Substitutions in a minibinder against methylglyoxal synthase

The starting design is a 91-residue minibinder that lays its third and fourth helices against methylglyoxal synthase. All structures and binding outcomes here are computed predictions, not laboratory measurements.

Target sequence: MKIALIAHDKKKDDMVSFAYAYKPIFEQHELFATGTTGLRVMEATGLAVTRYQSGPLGGDQEIGAMIAKNALDMVIFFRDPLTAQPHEPDVNALLRLCDVYAIPLATNMASAEMLMHALNRGDLDYRKFRK

Starting design: GRDEREFDRIAEELERLFEDPEDREEFRKLAREVRREAARDPDFFREVVSILRLQLPMAEELRRAGLWPEVVEFVLSNFRRLARKLRRLRQ

This is the structural model for those sequences.
């Protein structure tokens, strides 16, 4: 399965801790991340992560394009709910596109843990027939 | 060149996604500014075109899903940010 990992700055530590805790599951799948998040996850866990570097508007544009092509099976996006984000329309676009393609999305640790257990059970295998 | 043609192609496709003529005209003005300012640095212009190539499918899918306010906000806010970034790089 193809899984995207995105975290706002204040949530990057949580993302790294999460990736470490679920390494045995994550290592069975293809991981995609923004450059800084991906680098920190790779450094802490040794997981293989395809990283998208920042461009003029940031690295989450590549992940958004993958969502728009229905090329991802799960998105874990740890959002900072308390800090105003300069790219809020980009975040909204990502969330809406996940809805369009029914891509499982978790925006917090608890939801992400539930999705990881579902992934490990094979509950997302149905997506092979929707592409 | 190639980058200019690709920019123009993508901008034309994005323009067609706007329903409101006033939003469409604002986009045209922003696109002209971005094109003019970014072309002064060919390496940066290539990066701008690369980002627009990624944004186009996102905007098209939002449009297809009927999410009109999100199309407008996504496209215009990104072009406004590009214009601001280009002005800063020239200072």
């Amino acid at each position: 399965m193809k899984i995207a990992l995105i975290a706002h700055d204040k949530k990057k530590d949580d993302m790294v801790s999460f990736a470490y805790a679920y390494k045995p599951i994550f290592e069975q799948h293809e991981l995609f991340a923004t450059g800084t998040t991906g680098l920190r996850v790779m450094e802490a866990t040794g997981l293989a992560v395809t990283r998208y570097q920042s461009g003029p508007l940031g690295g989450d544009q590549e992940i958004g394009a993958m969502i728009a092509k229905n090329a991802l099976d799960m998105v874990i996006f740890f959002r900072d709910p308390l800090t105003a984000q300069p790219h809020e329309p980009d975040v909204n676009a990502l969330l809406r596109l996940c809805d369009v393609y029914a891509i499982p999305l978790a925006t917090n640790m608890a939801s992400a843990e539930m999705l990881m257990h579902a992934l490990n059970r094979g509950d997302l295998d149905y997506r092979k027939f929707r592409k | 060149g190639r980058d200019e043609r690709e920019f123009d192609r993508i901008a034309e496709e994005l323009e067609r996604l706007f329903e409101d003529p006033e939003d469409r005209e604002e986009f045209r003005k922003l696109a002209r500014e971005v094109r003019r300012e970014a072309a002064r640095d060919p390496d940066f212009f290539r990066e701008v075109v690369s980002i627009l190539r990624l944004q186009l499918p996102m905007a098209e899918e939002l449009r297809r899903a009927g999410l009109w306010p999100e199309v407008v906000e996504f496209v215009l806010s990104n072009f406004r940010r590009l214009a601001r970034k280009l002005r800063r790089l020239r200072q």

On binder helix 3, F44, E47 and I51 line the target loop containing P56 and L57, while L54, M58, E61 and L62 rest against two target helices. From helix 4, F74, N78 and R81 gather around target D90. Each variant is made from the best design so far, called the incumbent.

Given L54A, A65K and E70Y, the variant is expected to fall short of the starting design in binding the target. It has no reliably modelled placement, so only the old contacts offer clues. Alanine would shrink the helix 3 contact with target Q61, E62 and A65, lysine adds charge near target V100, and tyrosine removes a helix 4 acid beside target R96. Any of these could contribute.

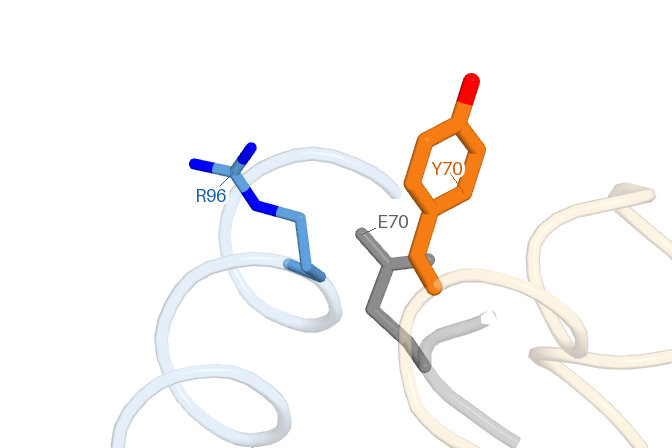
Binder E70Y near target R96, overlaid on the earlier pose, with the old side chain gray, the new one orange and the target residue blue. The close-ups each come from a single predicted structure, whose polar contacts are dashed; the discussion ignores those that don't recur across predictions.

Of the incumbent and the R81K variant, neither is predicted to be the better binder. On helix 4, lysine keeps the contact with target L57 and the salt bridge to target D90, but loses arginine's packing and hydrogen bond with target H87. This suggests that the H87 interaction adds little. Arginine stays.

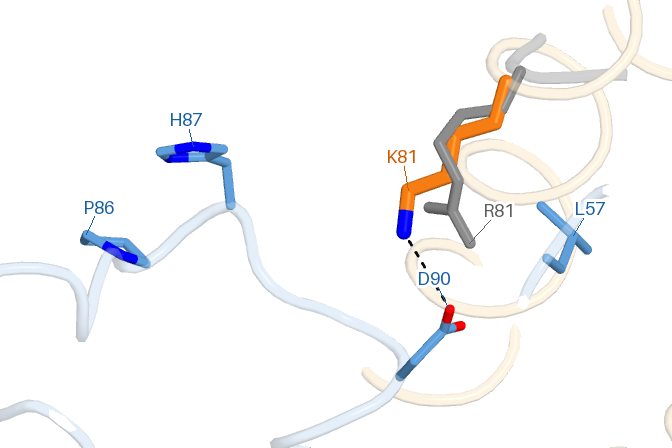
Binder R81K with target L57, P86, H87 and D90.

E61N against the incumbent gives the predicted binding advantage to the incumbent. The helix 3 glutamate touches target A68 and hydrogen-bonds to target Y101. A shorter but still polar side chain may suit this largely nonpolar patch poorly, although the variant's placement is too uncertain to tell.

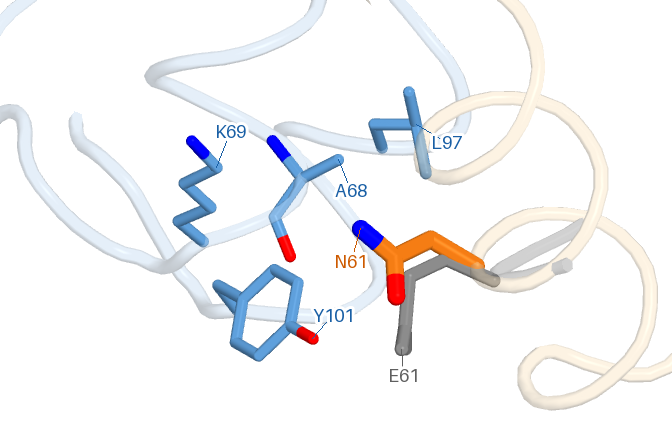
Binder E61N overlaid on the earlier pose, near target A68, K69, L97 and Y101.

With F44Y, E47Q and L67K introduced, predicted affinity falls. Binder F44 and E47 originally lie against target P56, and the loop residue L67 against target R96. Lysine beside that arginine could be repulsive, but no dependable complex emerges and the three effects cannot be separated.

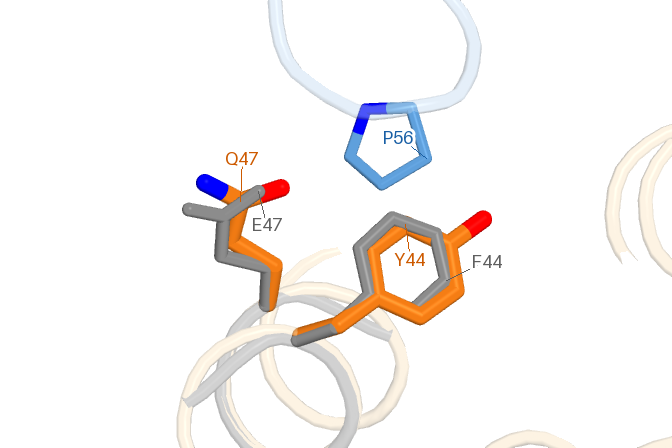
Binder F44Y and E47Q overlaid on the earlier pose, beside target P56.

Together, L62S and F74W render the binder less sticky toward the target in the prediction. In the incumbent, L62 covers target A93 and L97, while F74 meets target D90 and A93. Serine may leave a hydrophobic gap and tryptophan may crowd its neighbors, though the new contacts are unresolved.

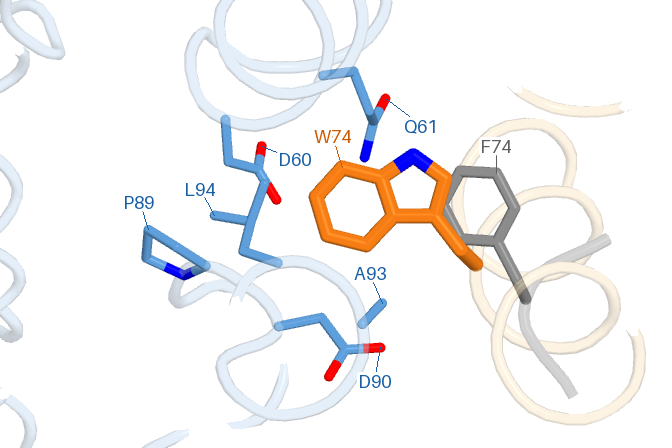
Binder F74W with target Q61, P89, D90 and A93.

Predicted binding with F44K and E61I worsens. Lysine replaces the aromatic ring on target P56, and isoleucine puts a branched side chain where glutamate reaches target Y101. Without a trustworthy placement, neither can be singled out.

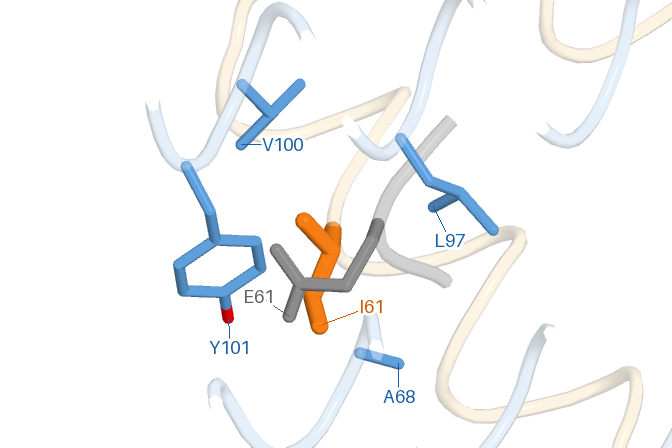
Binder E61I with target A68, L97, V100 and Y101.

Given E61W and N78F, the variant is expected to bind less well than the incumbent. Both exchange a hydrogen-bonding group for a large ring, facing target Y101 and D90 respectively. Crowding is plausible, but the modelled arrangement is too uncertain to confirm it.

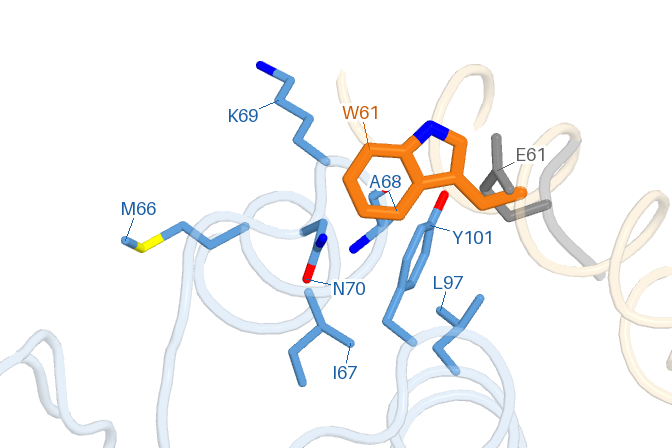
Binder E61W overlaid on the earlier pose, near target A68, K69, L97 and Y101.

Between the incumbent and the L62R variant, the better predicted binder is the incumbent. The variant finds no convincing position on the target. Arginine probably fits badly because it brings charge onto the nonpolar target residues A93 and L97, close to the target's own R96.

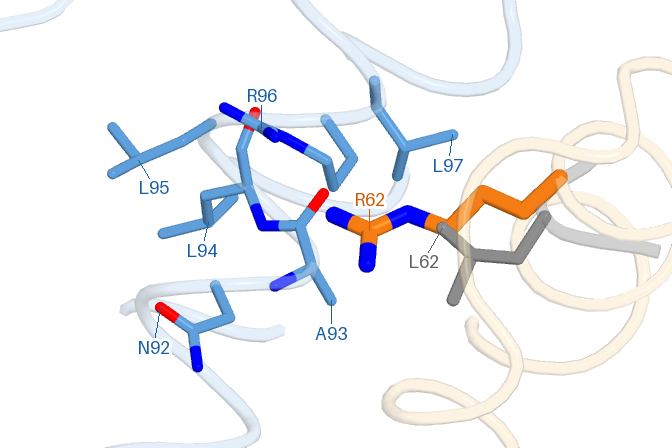
Binder L62R overlaid on the earlier pose, near target A93, R96 and L97.

I51N against the incumbent gives the predicted binding advantage to the variant. Asparagine on helix 3 keeps isoleucine's contacts with target P56 and L57, adds target G55, and hydrogen-bonds to the L57 backbone. A small polar group may suit the exposed backbone of this loop. Elsewhere, binder V48 and Q55 join the interface, while N78 and R81 lose their packing against target L57. I51N is carried forward.

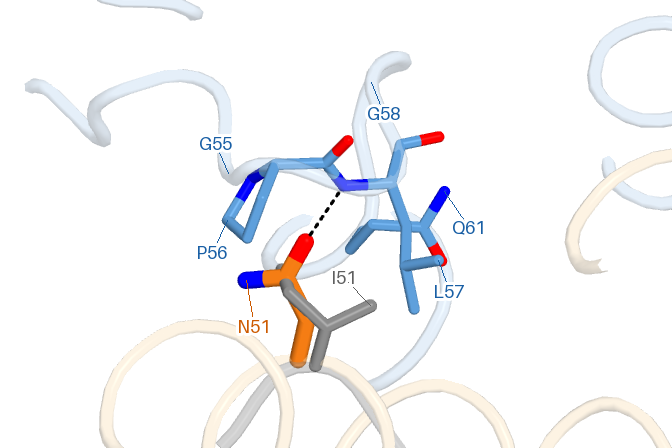
Binder I51N with target G55, P56, L57, G58 and Q61.

With E47Q and M58I introduced, predicted affinity holds steady. Glutamine touches target P56 as glutamate does, and isoleucine keeps target G64 while trading target L97 for A65. Binder N78 gains a hydrogen bond to target Q61, but N51 loses its bond to the loop. The changes may offset one another, and the pair is not adopted.

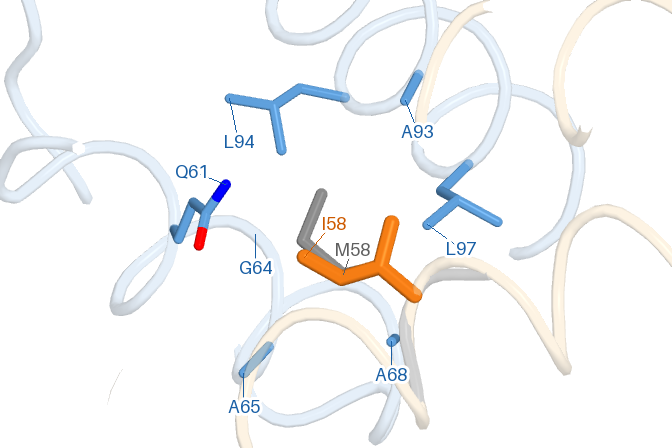
Binder M58I with target Q61, G64, A65 and L97.

E73N leaves the modelled binder no more or less sticky toward the target. Both side chains only graze target P89 from helix 4, so there is probably little to gain or lose in this exchange. The incumbent stands.

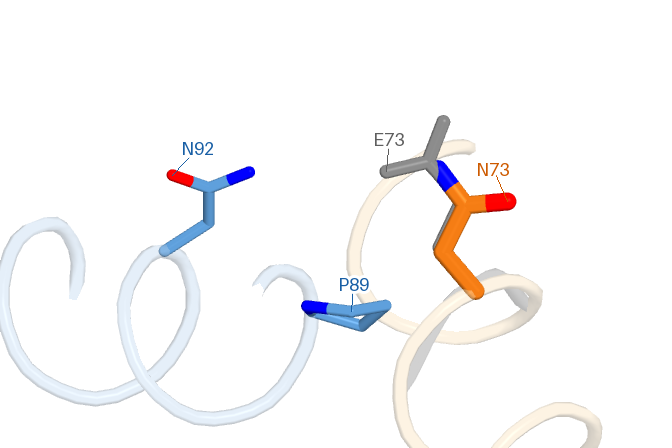
Binder E73N with target P89 and N92.

Predicted binding with P57E, E61A and E73A improves. Where proline only brushes target A68 from helix 3, glutamate forms a salt bridge with target K69, and removing proline may also steady the helix. Binder A61 keeps the contact with target A68, and A73 settles against target P89. Binder A65 reaches target V100, and N78 bonds to target Q61. The hydrogen bonds from binder position 61 to target Y101 and from N51 to the target loop disappear, so neither seems essential. All three substitutions are kept, with their individual contributions unknown.

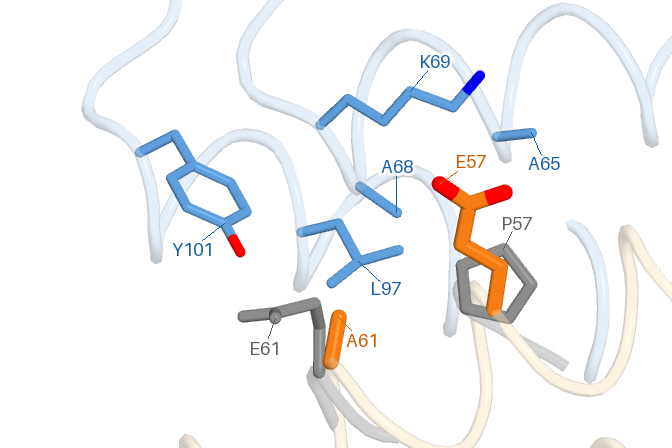
Binder P57E and E61A with target A68, K69, L97 and Y101.

Given L62H, the variant is expected to fall far short of the incumbent in binding. No reliable complex is obtained. As with arginine, the likely difficulty is a polar, differently shaped group where leucine fits against target A93 and L97.

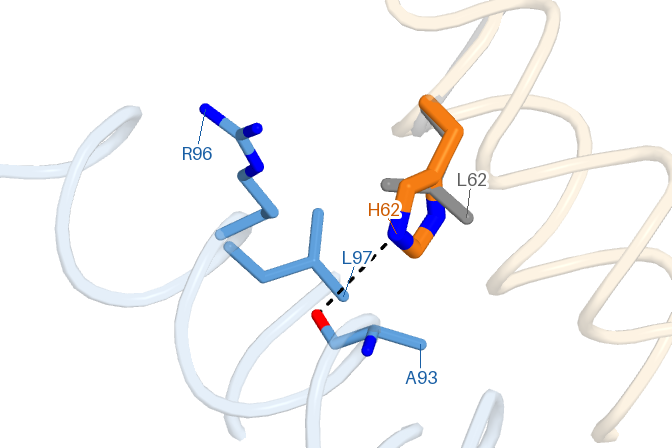
Binder L62H with target A93, R96 and L97.

Of the incumbent and the variant carrying N51D, E57T and L62I, the incumbent is predicted to bind better. Aspartate leaves target P56 for G55 and L57, bonding to the L57 backbone. Threonine still touches target K69 but cannot form the salt bridge, and isoleucine retains target A93 and L97. The missing bridge may matter, as may the lost bond between binder N78 and target Q61. A new backbone hydrogen bond evidently does not ensure a gain.

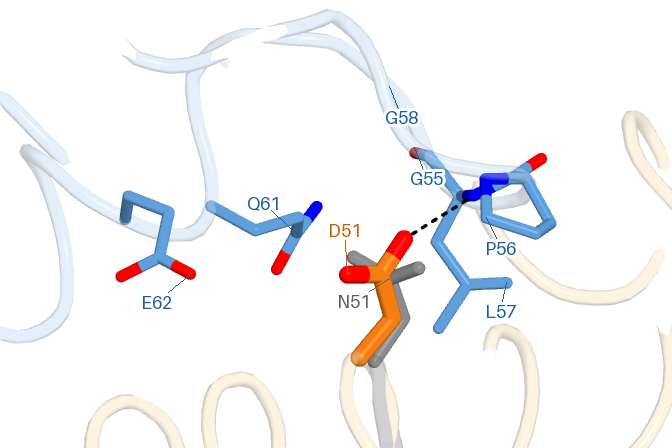
Binder N51D with target G55, P56, L57 and Q61.

N78F with R84F against the incumbent leaves the predicted binding advantage with the incumbent. Binder F78 still touches target L57 but gives up hydrogen bonds to target Q61 and D90. Position 84, also on helix 4, makes no lasting contact in either form, which leaves N78F the likelier cause.

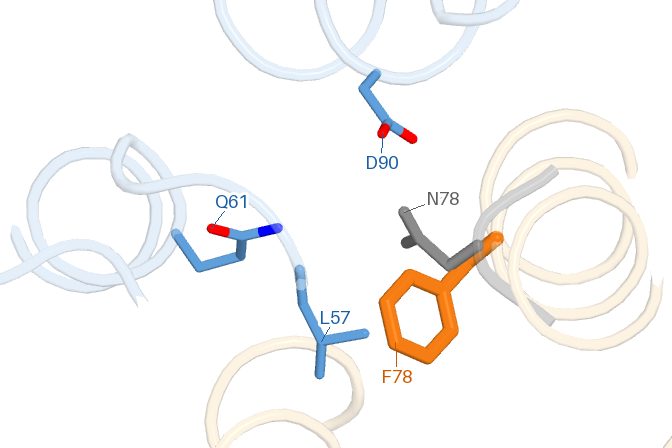
Binder N78F with target L57, Q61 and D90.

With E57K, L62F and R81K introduced, predicted affinity falls sharply. The variant cannot be placed with confidence. E57K turns an attraction to target K69 into a likely repulsion, and L62F adds bulk against target A93 and L97. R81K is neutral in the starting design, but the arginine now bonds to the backbone of target L57, so it too could contribute.

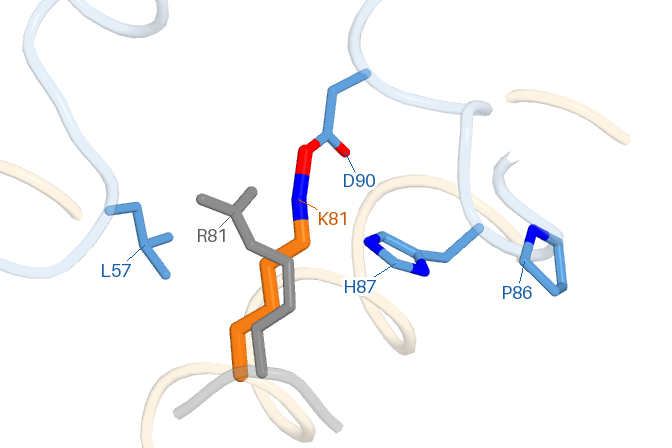
Binder R81K beside target L57, P86, H87 and D90.

M58I and N78S together render the binder stickier toward the target in the prediction. Isoleucine lies against target Q61, G64 and A65, leaving target L97 to binder A61. Serine keeps the hydrogen bond to target Q61 while releasing target L57 and D90, and binder N51 also bonds to Q61. The fit around that glutamine may be better. Since M58I with E47Q gives only a tie, the gain could depend on serine or on the changed background. Both substitutions are carried forward.

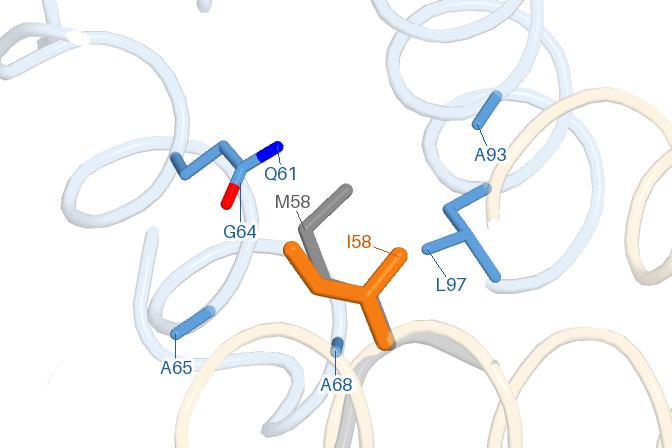
Binder M58I beside target Q61, G64, A65, A68 and L97.

Predicted binding with S78F worsens. The ring reaches target L57, but the hydrogen bonds to target Q61 from binder positions 78 and 51 are both lost. This single change supports the inference that a small polar side chain suits position 78 better than an aromatic one.

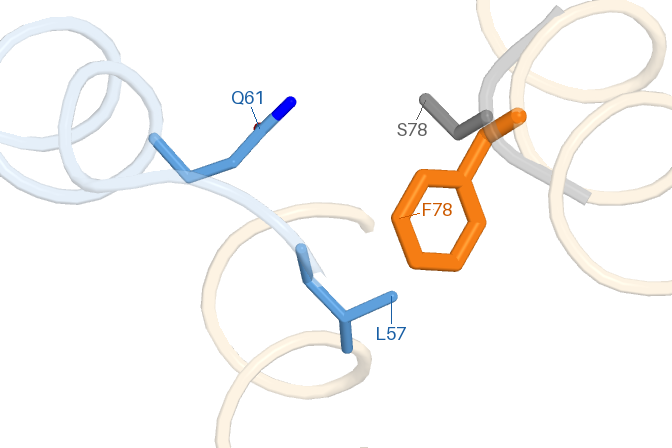
Binder S78F with target L57 and Q61.

Given F44H, the variant is expected to surpass the incumbent in binding the target. Histidine on helix 3 rests on target L57, whereas phenylalanine rests on target P56. Binder E47 now meets target G55 and L57 and bonds to the L57 backbone, while V48 and N51 give up their packing on this loop. The smaller, more polar ring may let the helix sit differently against it. F44H is kept.

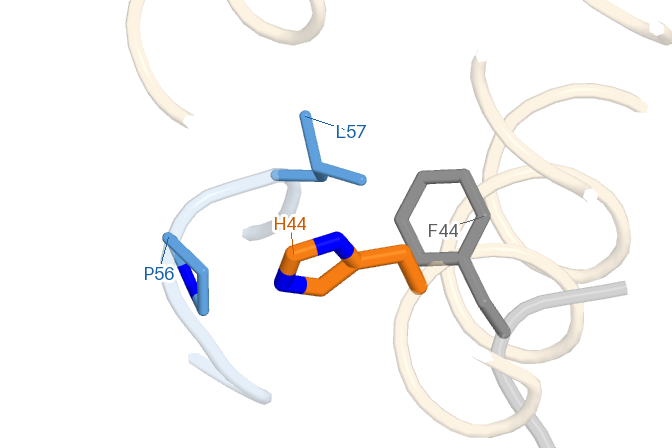
Binder F44H with target P56 and L57.

The best design overall combines F44H, I51N, P57E, M58I, E61A, E73A and N78S. It is predicted to bind far better than the starting design, and its interface is modelled with confidence.

Final design: GRDEREFDRIAEELERLFEDPEDREEFRKLAREVRREAARDPDHFREVVSNLRLQLEIAEALRRAGLWPEVVAFVLSSFRRLARKLRRLRQ

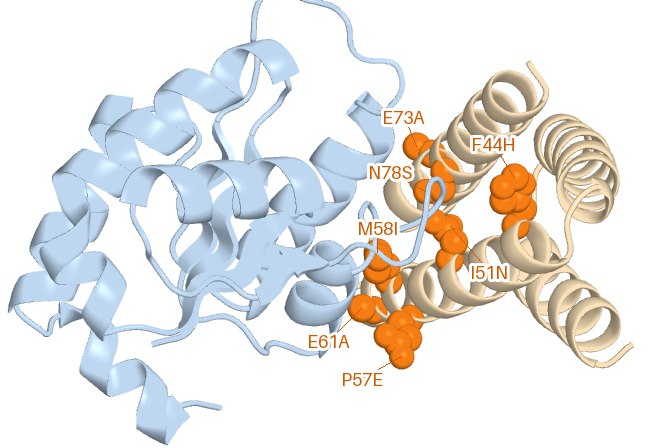
The whole final complex, with the target pale blue, the binder pale orange and side chains that differ from the start as orange spheres.

The predictions favor a compact nonpolar center against the target helices. Binder L54 and I58 cover the target surface around Q61 and A65, while binder A61, L62 and F74 cover target A68, A93 and L97. Leucine at 62 is the clearest preference, since every variant replacing it fares worse, including two single substitutions. Alanine is accommodated at 61, whereas asparagine there is unfavorable.

Around this center, the predictions favor modestly sized polar side chains: histidine at 44 against target L57, asparagine at 51, which ends up bonded to target D60, and serine at 78, bonded to target Q61. Complementary charges complete the final interface, with binder E70 paired to target R96, R81 to target D60 and D90, and K85 to target D60. Glutamate at 57 belongs to a favored combination, although its bridge to target K69 is absent from the final contacts. The changes to avoid are polar or bulky residues at 62, phenylalanine at 78 and, less certainly, positive charges facing target K69 or R96.